Biochemist: A lysine near the end of a helix sits among aspartates and a tryptophan from an antibody Fv. It belongs to our target, a bacterial HTH hxlR-type domain-containing protein.

The target sequence is MIYNKKALFLYHVSFSIVGVKEGSILSKVDSINQECPMEIALNLLSGKWRLKILYYLLKGESIHFNQLQRLLGDITTKVLTAQLRILEEAGIVSRVVYDESPIRVKYSMTDTGKTLIPLMTELCNWGKTYKKSRL

The starting Fv is VH: QVQLVQSGAEVKKPGASVKVSCKAFGYTFTDDDIHWVRQAPGQGLEWVGWIDPFDGLTNYAQKFQGRVTMTRDTSISTAYMELSRLRSDDTAVYYCARSENFDRALDIWGQGTMVTVSS VL: DIQMTQSPSSVSASVGDRVTIACRASESIFKFLNWYQQRPGKAPQLLIYAASKLQSGVPSRFSGSGSGTDFTLTINSLQPEDFATYYCQQGYSGKPTFGGGTKLEIK

This is the structural model for those sequences.
């Protein structure tokens, strides 16, 4: 039953799609076992804004909502709030309330979220190399 | 070759400000963070802050918050550190250094700029 | 802030000796620990990053180990050019901090 990692990934994606279409057969076991490790990571990183949010949070210690919104550009408050909630629910980001005057709410990476640093580093390295090769 | 070249030594009186420059060569200036690290005579290394030249985002050590400002001019590949309300214990060599990645390893250092604060 | 403690503060050794320098973080920094060498009158130079990865151009007699809070720099078979001050630095937090340094002197 064990294929190489590429074949196993494709198998898991196909099973998820088929399982959704066959509503009567969708099972608890299928939903858990059909997420390959790469798909789990990509679900946390993918989307128009998610990777940029993680980038800024990994660079800084903590960032105010409005500062993060300015850094991202044309993102709406509603969209940024939703993205931060997704990351918070995944245990990647936390809200931190500072006892300042006025009281400040900041977002920062959790210890779990910081384990993304080696992955993000390798992604950046690959991107820099790829950019140089296209020039 | 990749290098960072800093402005020359400064002598200042207490209460003044100093602005040190750090010009980058041999790499894309906006790709990597610039850190500032100081070393008082006979003492160890002390991190002051960093700037991301791409967007100007900064982070400062708490003891310098409110006295340090880091800026950059991307058109001349130059980072700046300005320290205000100088005291005699700000006398140090100030280094700029580059970090390429989130591990914040400082792989390229400037030659250092001596800032002397004396009455 | 994450405090970095180096020991010893100084060590005397002879050419050919093996020297070990310790660095301890006040909280887990995983493997985000970097080592620097500073010769008198010179800027620091990166030796080791990510706890154990050798920077390009650094001799293989240098090695680093550790994770979490306890880290070690080892220099096998000391050479005359290795007499310098060594610093550890955490790169885990958005506010990096340095250890106090270890001065390596000729015996």
């Amino acid at each position: 039953m064990i294929y190489n990692k590429k074949a196993l990934f494709l198998y898991h994606v196909s099973f998820s799609i088929v399982g959704v279409k066959e509503g009567s057969i969708l099972s608890k076991v299928d939903s858990i076992n059909q997420e390959c490790p790469m798909e789990i990571a990509l679900n946390l990183l993918s989307g128009k804004w998610r990777l940029k949010i993680l980038y800024y949070l990994l660079k800084g210690e903590s960032i105010h909502f409005n500062q993060l919104q300015r850094l991202l550009g044309d993102i709406t408050t509603k969209v940024l709030t939703a993205q931060l909630r997704i990351l918070e629910e995944a245990g990647i980001v936390s809200r931190v309330v500072y006892d300042e005057s006025p009281i400040r709410v900041k977002y920062s990476m959790t210890d779990t979220g910081k384990t993304l640093i080696p992955l993000m580093t390798e992604l950046c390295n690959w991107g820099k190399t790829y950019k140089k090769s296209r020039l | 070759q990749v290098q960072l070249v800093q402005s020359g030594a400064e002598v200042k009186k207490p209460g003044a400000s100093v602005k040190v420059s750090c010009k980058a060569f041999g790499y894309t200036f906006t790709d990597d963070d610039i850190h500032w690290v100081r070393q008082a005579p006979g003492q160890g290394l002390e991190w002051v802050g960093w700037i991301d030249p791409f967007d100007g985002l900064t982070n400062y050590a708490q003891k310098f918050q409110g006295r340090v400002t880091m800026t950059r001019d991307t058109s001349i590949s130059t980072a700046y550190m300005e320290l205000s309300r100088l005291r005699s214990d700000d006398t140090a060599v100030y280094y700029c250094a580059r970090s390429e990645n989130f591990d914040r390893a400082l792989d390229i250092w400037g030659q250092g700029t001596m800032v002397t604060v004396s009455s | 802030d994450i405090q970095m403690t180096q020991s010893p503060s100084s060590v005397s050794a002879s050419v050919g000796d093996r020297v070990t320098i310790a660095c301890r973080a006040s909280e887990s920094i995983f493997k985000f620990l970097n080592w620097y060498q500073q010769r008198p009158g010179k800027a620091p130079q990166l030796l080791i990053y990510a706890a154990s990865k050798l920077q390009s151009g650094v001799p293989s007699r240098f090695s680093g180990s550790g994770s979490g809070t306890d880290f070690t720099l080892t220099i096998n078979s000391l050479q005359p050019e290795d007499f310098a001050t060594y610093y550890c630095q955490q790169g885990y937090s958005g506010k990096p901090t340095f250890g106090g340094g270890t001065k390596l002197e000729i015996k």

Structural biologist: The structures are predicted, and the binding changes come from a computational model's assessment of them, not from measurement. Numbering is sequential along each chain. H: and L: mark the heavy and light chains, while target residues, like that lysine, K59, have no prefix.

Biochemist: Would the H:D55L + L:Y92W variant outcompete the starting design for the target?

Structural biologist: No, it is predicted to lose. H:D55 in CDR-H2 hydrogen-bonds to Y56, while L:Y92 in CDR-L3 hydrogen-bonds to D111 and rests against K114. The variant has no reliable placement. Losing either polar group could be responsible.

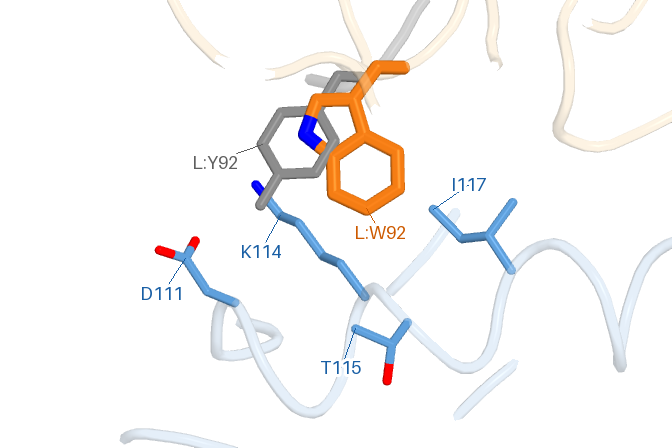
L:Y92W is shown near D111 and K114, with the old side chain gray, the new one orange and target residues blue. Dashes in these pictures mark polar contacts in a single prediction; the text goes by what most predictions agree on, which may be fewer bonds.

Biochemist: Would H:D32E + H:R104E leave the Fv binding any differently?

Structural biologist: Yes, far more weakly, by prediction. H:D32 in CDR-H1 forms a salt bridge with K128, and H:R104 in CDR-H3 hydrogen-bonds to the backbone of L58 and K59. With one lengthened and the other reversed in charge, no convincing complex emerges.

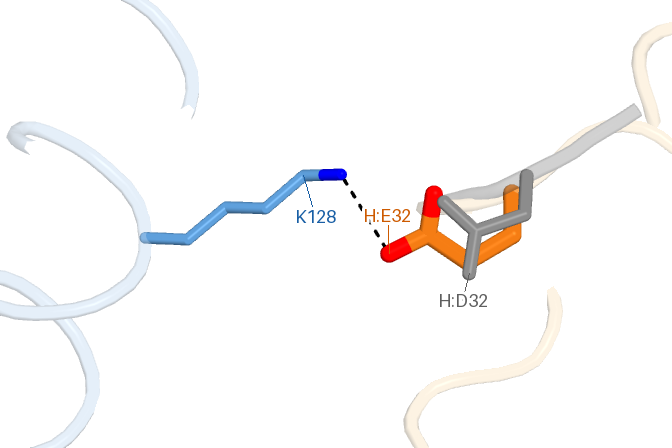
H:D32E is shown beside K128.

Biochemist: Would H:R104D alone bind more weakly or more strongly?

Structural biologist: Far more weakly, the model suggests, and its position is uncertain. Aspartate cannot donate hydrogen bonds to backbone carbonyls as arginine does, and an acid probably suits this partially negative helix end poorly.

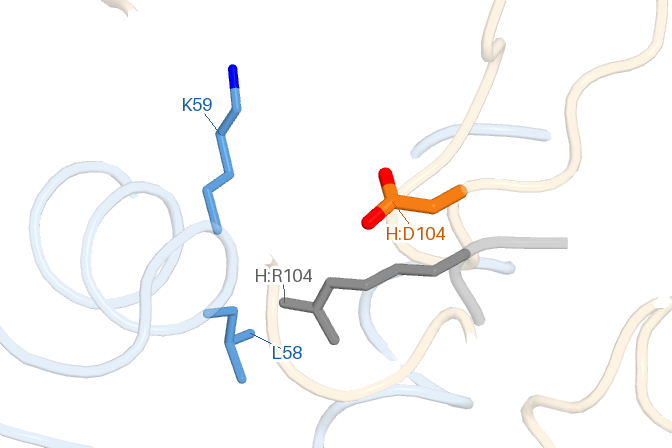
H:R104D is shown with L58 and K59.

Biochemist: Would H:F102P outcompete the starting design?

Structural biologist: No, it is expected to lose. H:F102 in CDR-H3 nestles among Y55, L58, I117 and M120. Proline may cover less of that hydrophobic patch or bend the loop, but there is no dependable structure to say which.

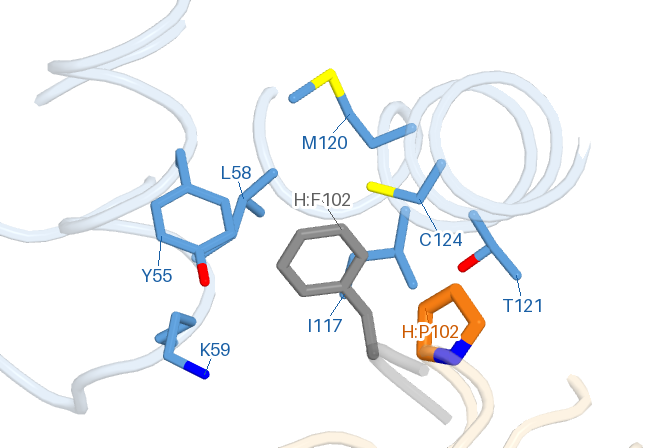
H:F102P is laid onto the earlier design's pose, near Y55, L58, I117 and M120.

Biochemist: Would H:D31K + H:F102N change binding?

Structural biologist: Yes, predicted binding is far weaker, with no settled arrangement. H:D31 in CDR-H1 lies against K128 and pairs with K131, so lysine could be repelled there. Asparagine meanwhile puts a small polar group in place of the ring. Either could contribute.

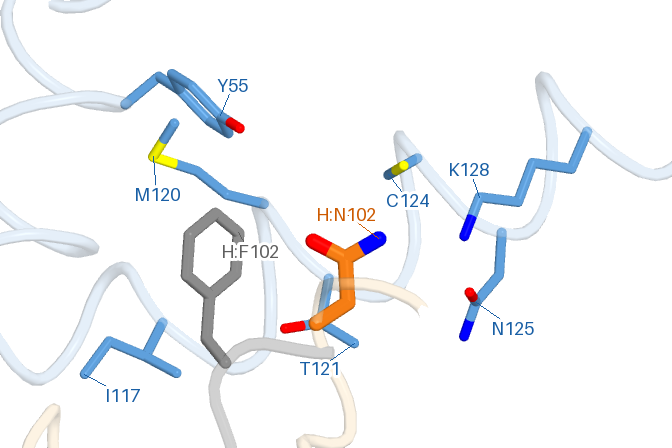
H:F102N is shown with Y55, I117, M120 and T121.

Biochemist: Would H:D52V bind more weakly or more strongly?

Structural biologist: Probably neither; they are modelled as roughly equal. H:D52 in CDR-H2 hydrogen-bonds to Y55 and forms a salt bridge with K59. Valine only grazes both, while H:D33 settles against K59. Those polar bonds seem to add little net benefit, perhaps because burying a charge has a cost. The starting Fv remains the working design.

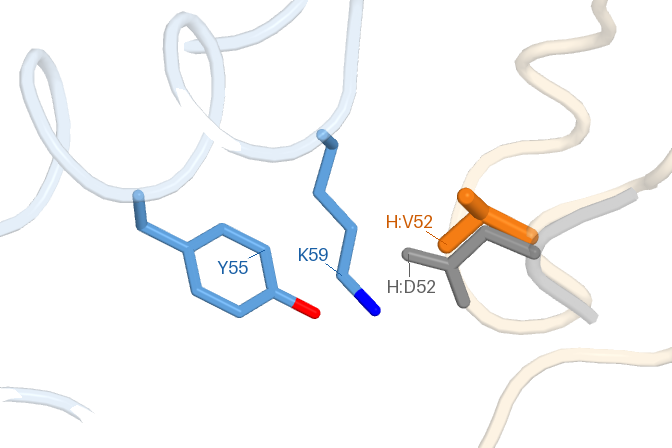
H:D52V is shown beside Y55 and K59.

Biochemist: Would H:E100D outcompete the working design?

Structural biologist: No, the prediction is that it loses, and it cannot be placed with confidence. H:E100 in CDR-H3 merely brushes K128, so the contacts don't explain this result.

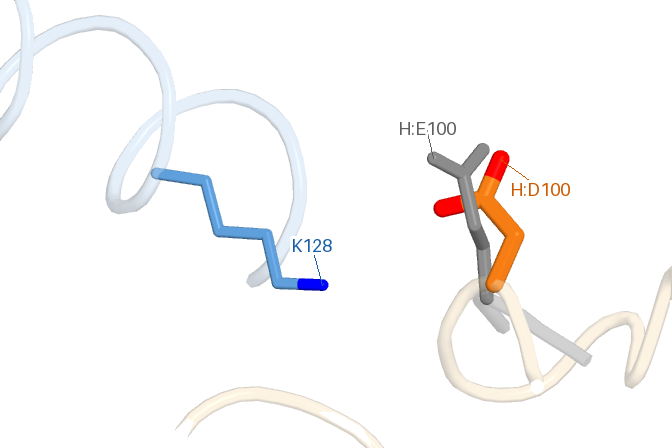
H:E100D is shown near K128.

Biochemist: Would H:F102R + H:D103E make the Fv bind any differently?

Structural biologist: No, essentially no differently in the model, so the working design stays. Arginine contacts T121 instead of the hydrophobic patch. H:D103 only skims I117, whereas glutamate hydrogen-bonds to N125, though close to the like charge of E122. The light chain gains contacts with P118, T121 and the K114 backbone, while the heavy chain loses bonds to K131, Y55 and L58. This rearrangement may offset the missing ring.

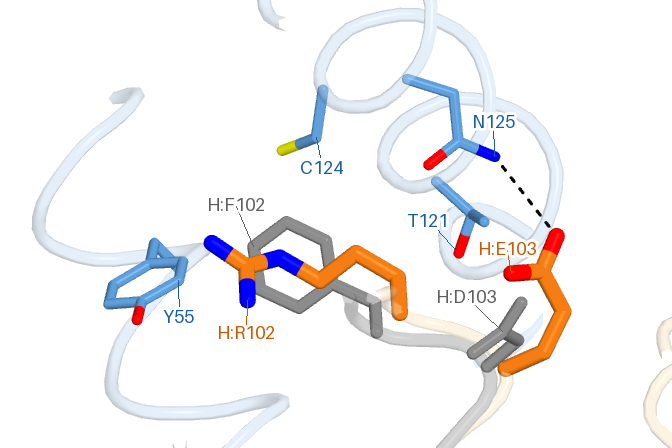
H:F102R + H:D103E is shown near Y55, T121 and N125, with the old binder laid onto the new pose.

Biochemist: Would H:D52F bind more weakly or more strongly?

Structural biologist: More strongly, by prediction, and it becomes the working design. Phenylalanine gives up the aspartate's polar bonds but lies against Y55, Y56 and K59. Since valine only breaks even, the gain probably needs a side chain large enough to reach the tyrosines and the lysine's hydrocarbon stem.

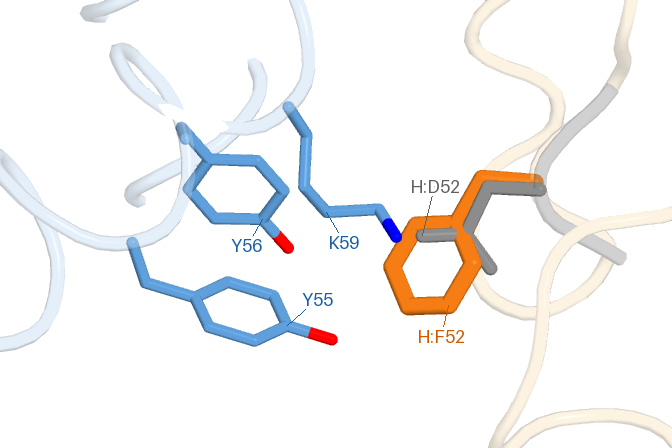
H:D52F is shown with Y55, Y56 and K59.

Biochemist: Would H:F54V + L:F30N outcompete this new working design?

Structural biologist: No, it is expected to lose. H:F54 in CDR-H2 gives up a faint touch on Y56, and position L:30 in CDR-L1 acquires one on P118, which L:F32 now also meets. Elsewhere, H:W50 leaves G60, H:L57 leaves L71 and L:Y92 loses its bond to D111. One or both replaced rings may therefore support neighbouring residues.

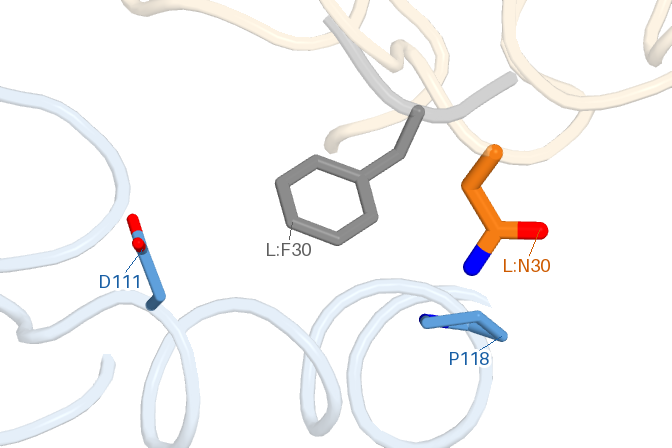
L:F30N is shown near D111 and P118.

Biochemist: Would H:D31W + L:F32Y alter binding?

Structural biologist: Yes, it is predicted to be stronger, and both mutations join the working design. Tryptophan trades the K131 salt bridge for contact along K128, K131 and K132, while H:E100 loses a backbone hydrogen bond to K128. In CDR-L1, tyrosine meets I117 as phenylalanine does. A broad ring across lysine stems is a plausible explanation, but neither mutation is tested alone.

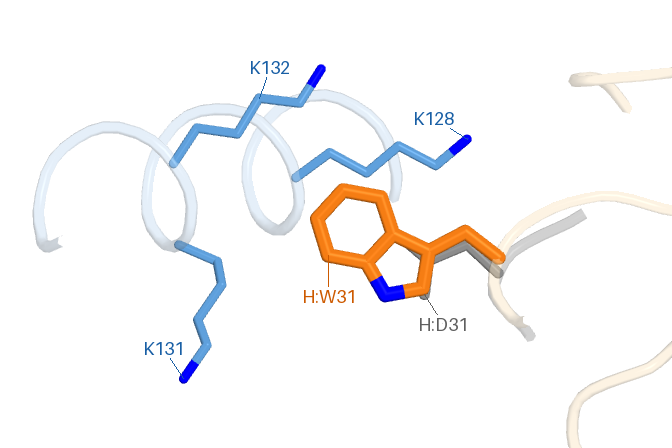
H:D31W is shown with K128, K131 and K132.

Biochemist: Would H:W31K bind more weakly or more strongly?

Structural biologist: Far more weakly, the model indicates, with no trustworthy fit. It removes the ring from that lysine cluster and adds a positive charge that the cluster probably repels.

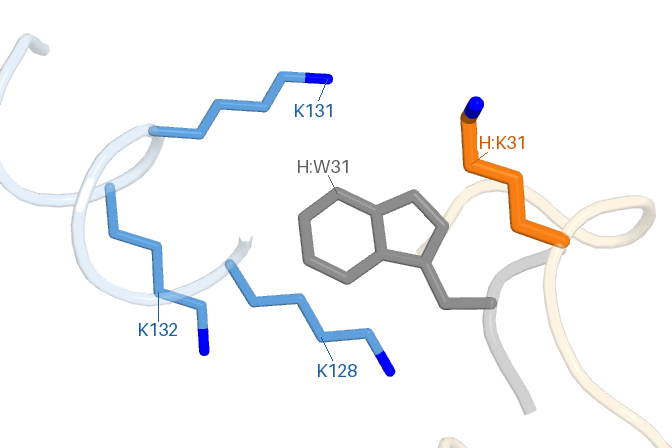
H:W31K is shown beside K128, K131 and K132.

Biochemist: Would L:Y32D outcompete the working design?

Structural biologist: No, it is computed to lose. Tyrosine leans on I117, whereas aspartate finds no lasting contact. H:E100 gains a salt bridge with K128, but H:L57 comes away from K59. The nonpolar I117 seems to prefer a ring to a short acid.

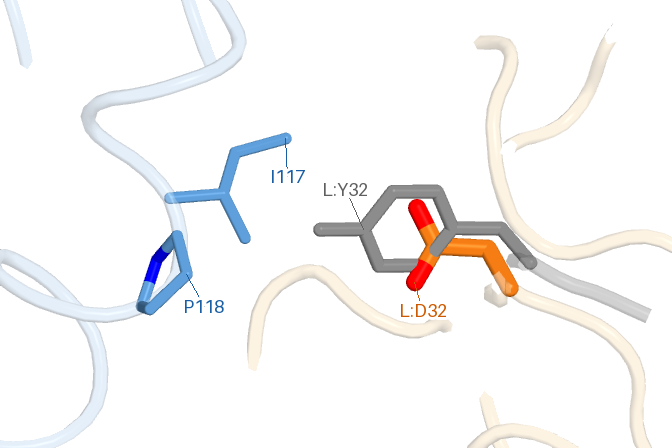
L:Y32D is shown near I117 and P118.

Biochemist: Would H:W31N + H:D33N leave binding any different?

Structural biologist: Yes, far weaker in the prediction. The tryptophan's contacts with the lysine cluster and the H:D33 salt bridge to K59 both vanish, and each asparagine scarcely reaches K59. CDR-H2 also loses packing on Y56 and K59. New contacts from H:E100 to K128 and H:F102 to C124 apparently cannot compensate.

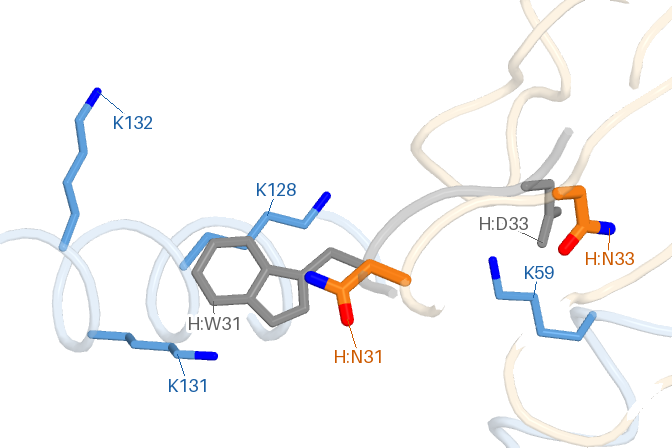
H:W31N + H:D33N is shown with K59, K128, K131 and K132.

Biochemist: Would H:L57F + L:S93H bind more weakly or more strongly?

Structural biologist: More strongly, as modelled, and both are kept. H:L57 in CDR-H2 touches K59 and L71; phenylalanine retains those and extends to Y56, G60, I63 and Q67. In CDR-L3, serine grazes E61, and histidine grazes K114 too. L:Y92 gains a backbone hydrogen bond to K114, while H:D55 leaves L71. The wider packing may explain the gain, though the mutations' shares are unresolved.

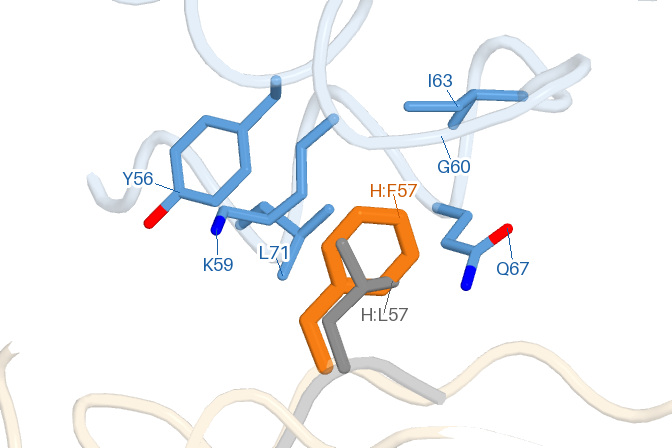
H:L57F is shown among Y56, K59, G60, I63, Q67 and L71.

Biochemist: Which design is best overall?

Structural biologist: The one carrying H:D31W + H:D52F + H:L57F + L:F32Y + L:S93H. It is predicted to bind far better than the start, with a confidently modelled interface.

Its sequence is VH: QVQLVQSGAEVKKPGASVKVSCKAFGYTFTWDDIHWVRQAPGQGLEWVGWIFPFDGFTNYAQKFQGRVTMTRDTSISTAYMELSRLRSDDTAVYYCARSENFDRALDIWGQGTMVTVSS VL: DIQMTQSPSSVSASVGDRVTIACRASESIFKYLNWYQQRPGKAPQLLIYAASKLQSGVPSRFSGSGSGTDFTLTINSLQPEDFATYYCQQGYHGKPTFGGGTKLEIK

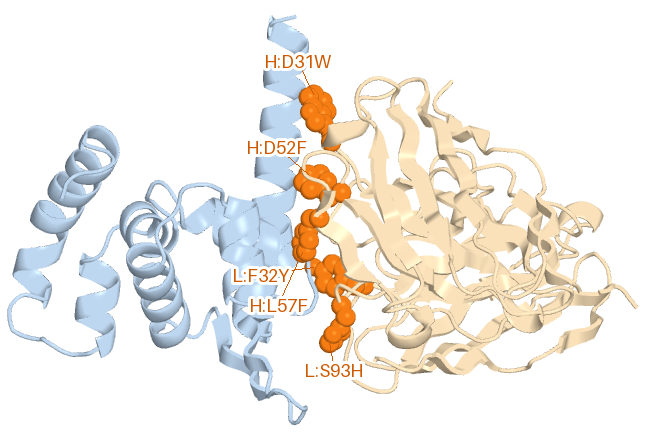
The final complex has the target pale blue and the binder pale orange, with side chains that differ from the start as orange spheres.

Biochemist: What does this target want from a binder?

Structural biologist: The predictions favor aromatic rings over its lysine stems and nonpolar surfaces. The clearest case is H:F52 against Y55 and K59. H:W31 across K128, K131 and K132, H:F57 between Y56 and L71, and L:Y32 on I117 fit that pattern, though each arrives with a partner mutation. H:F102 is worth keeping on the hydrophobic patch, although arginine paired with H:D103E comes out even.

They also favor H:R104 bonding to the backbone of L58 and K59. Paired mutations suggest, less directly, keeping H:D32 and H:D33 opposite K128 and K59, and the hydrogen bonds from H:D55 and L:Y92. They argue against acids at H:104 or L:32, lysine at H:31, proline at H:102, shortening H:E100, and shrinking H:F54 and L:F30 together.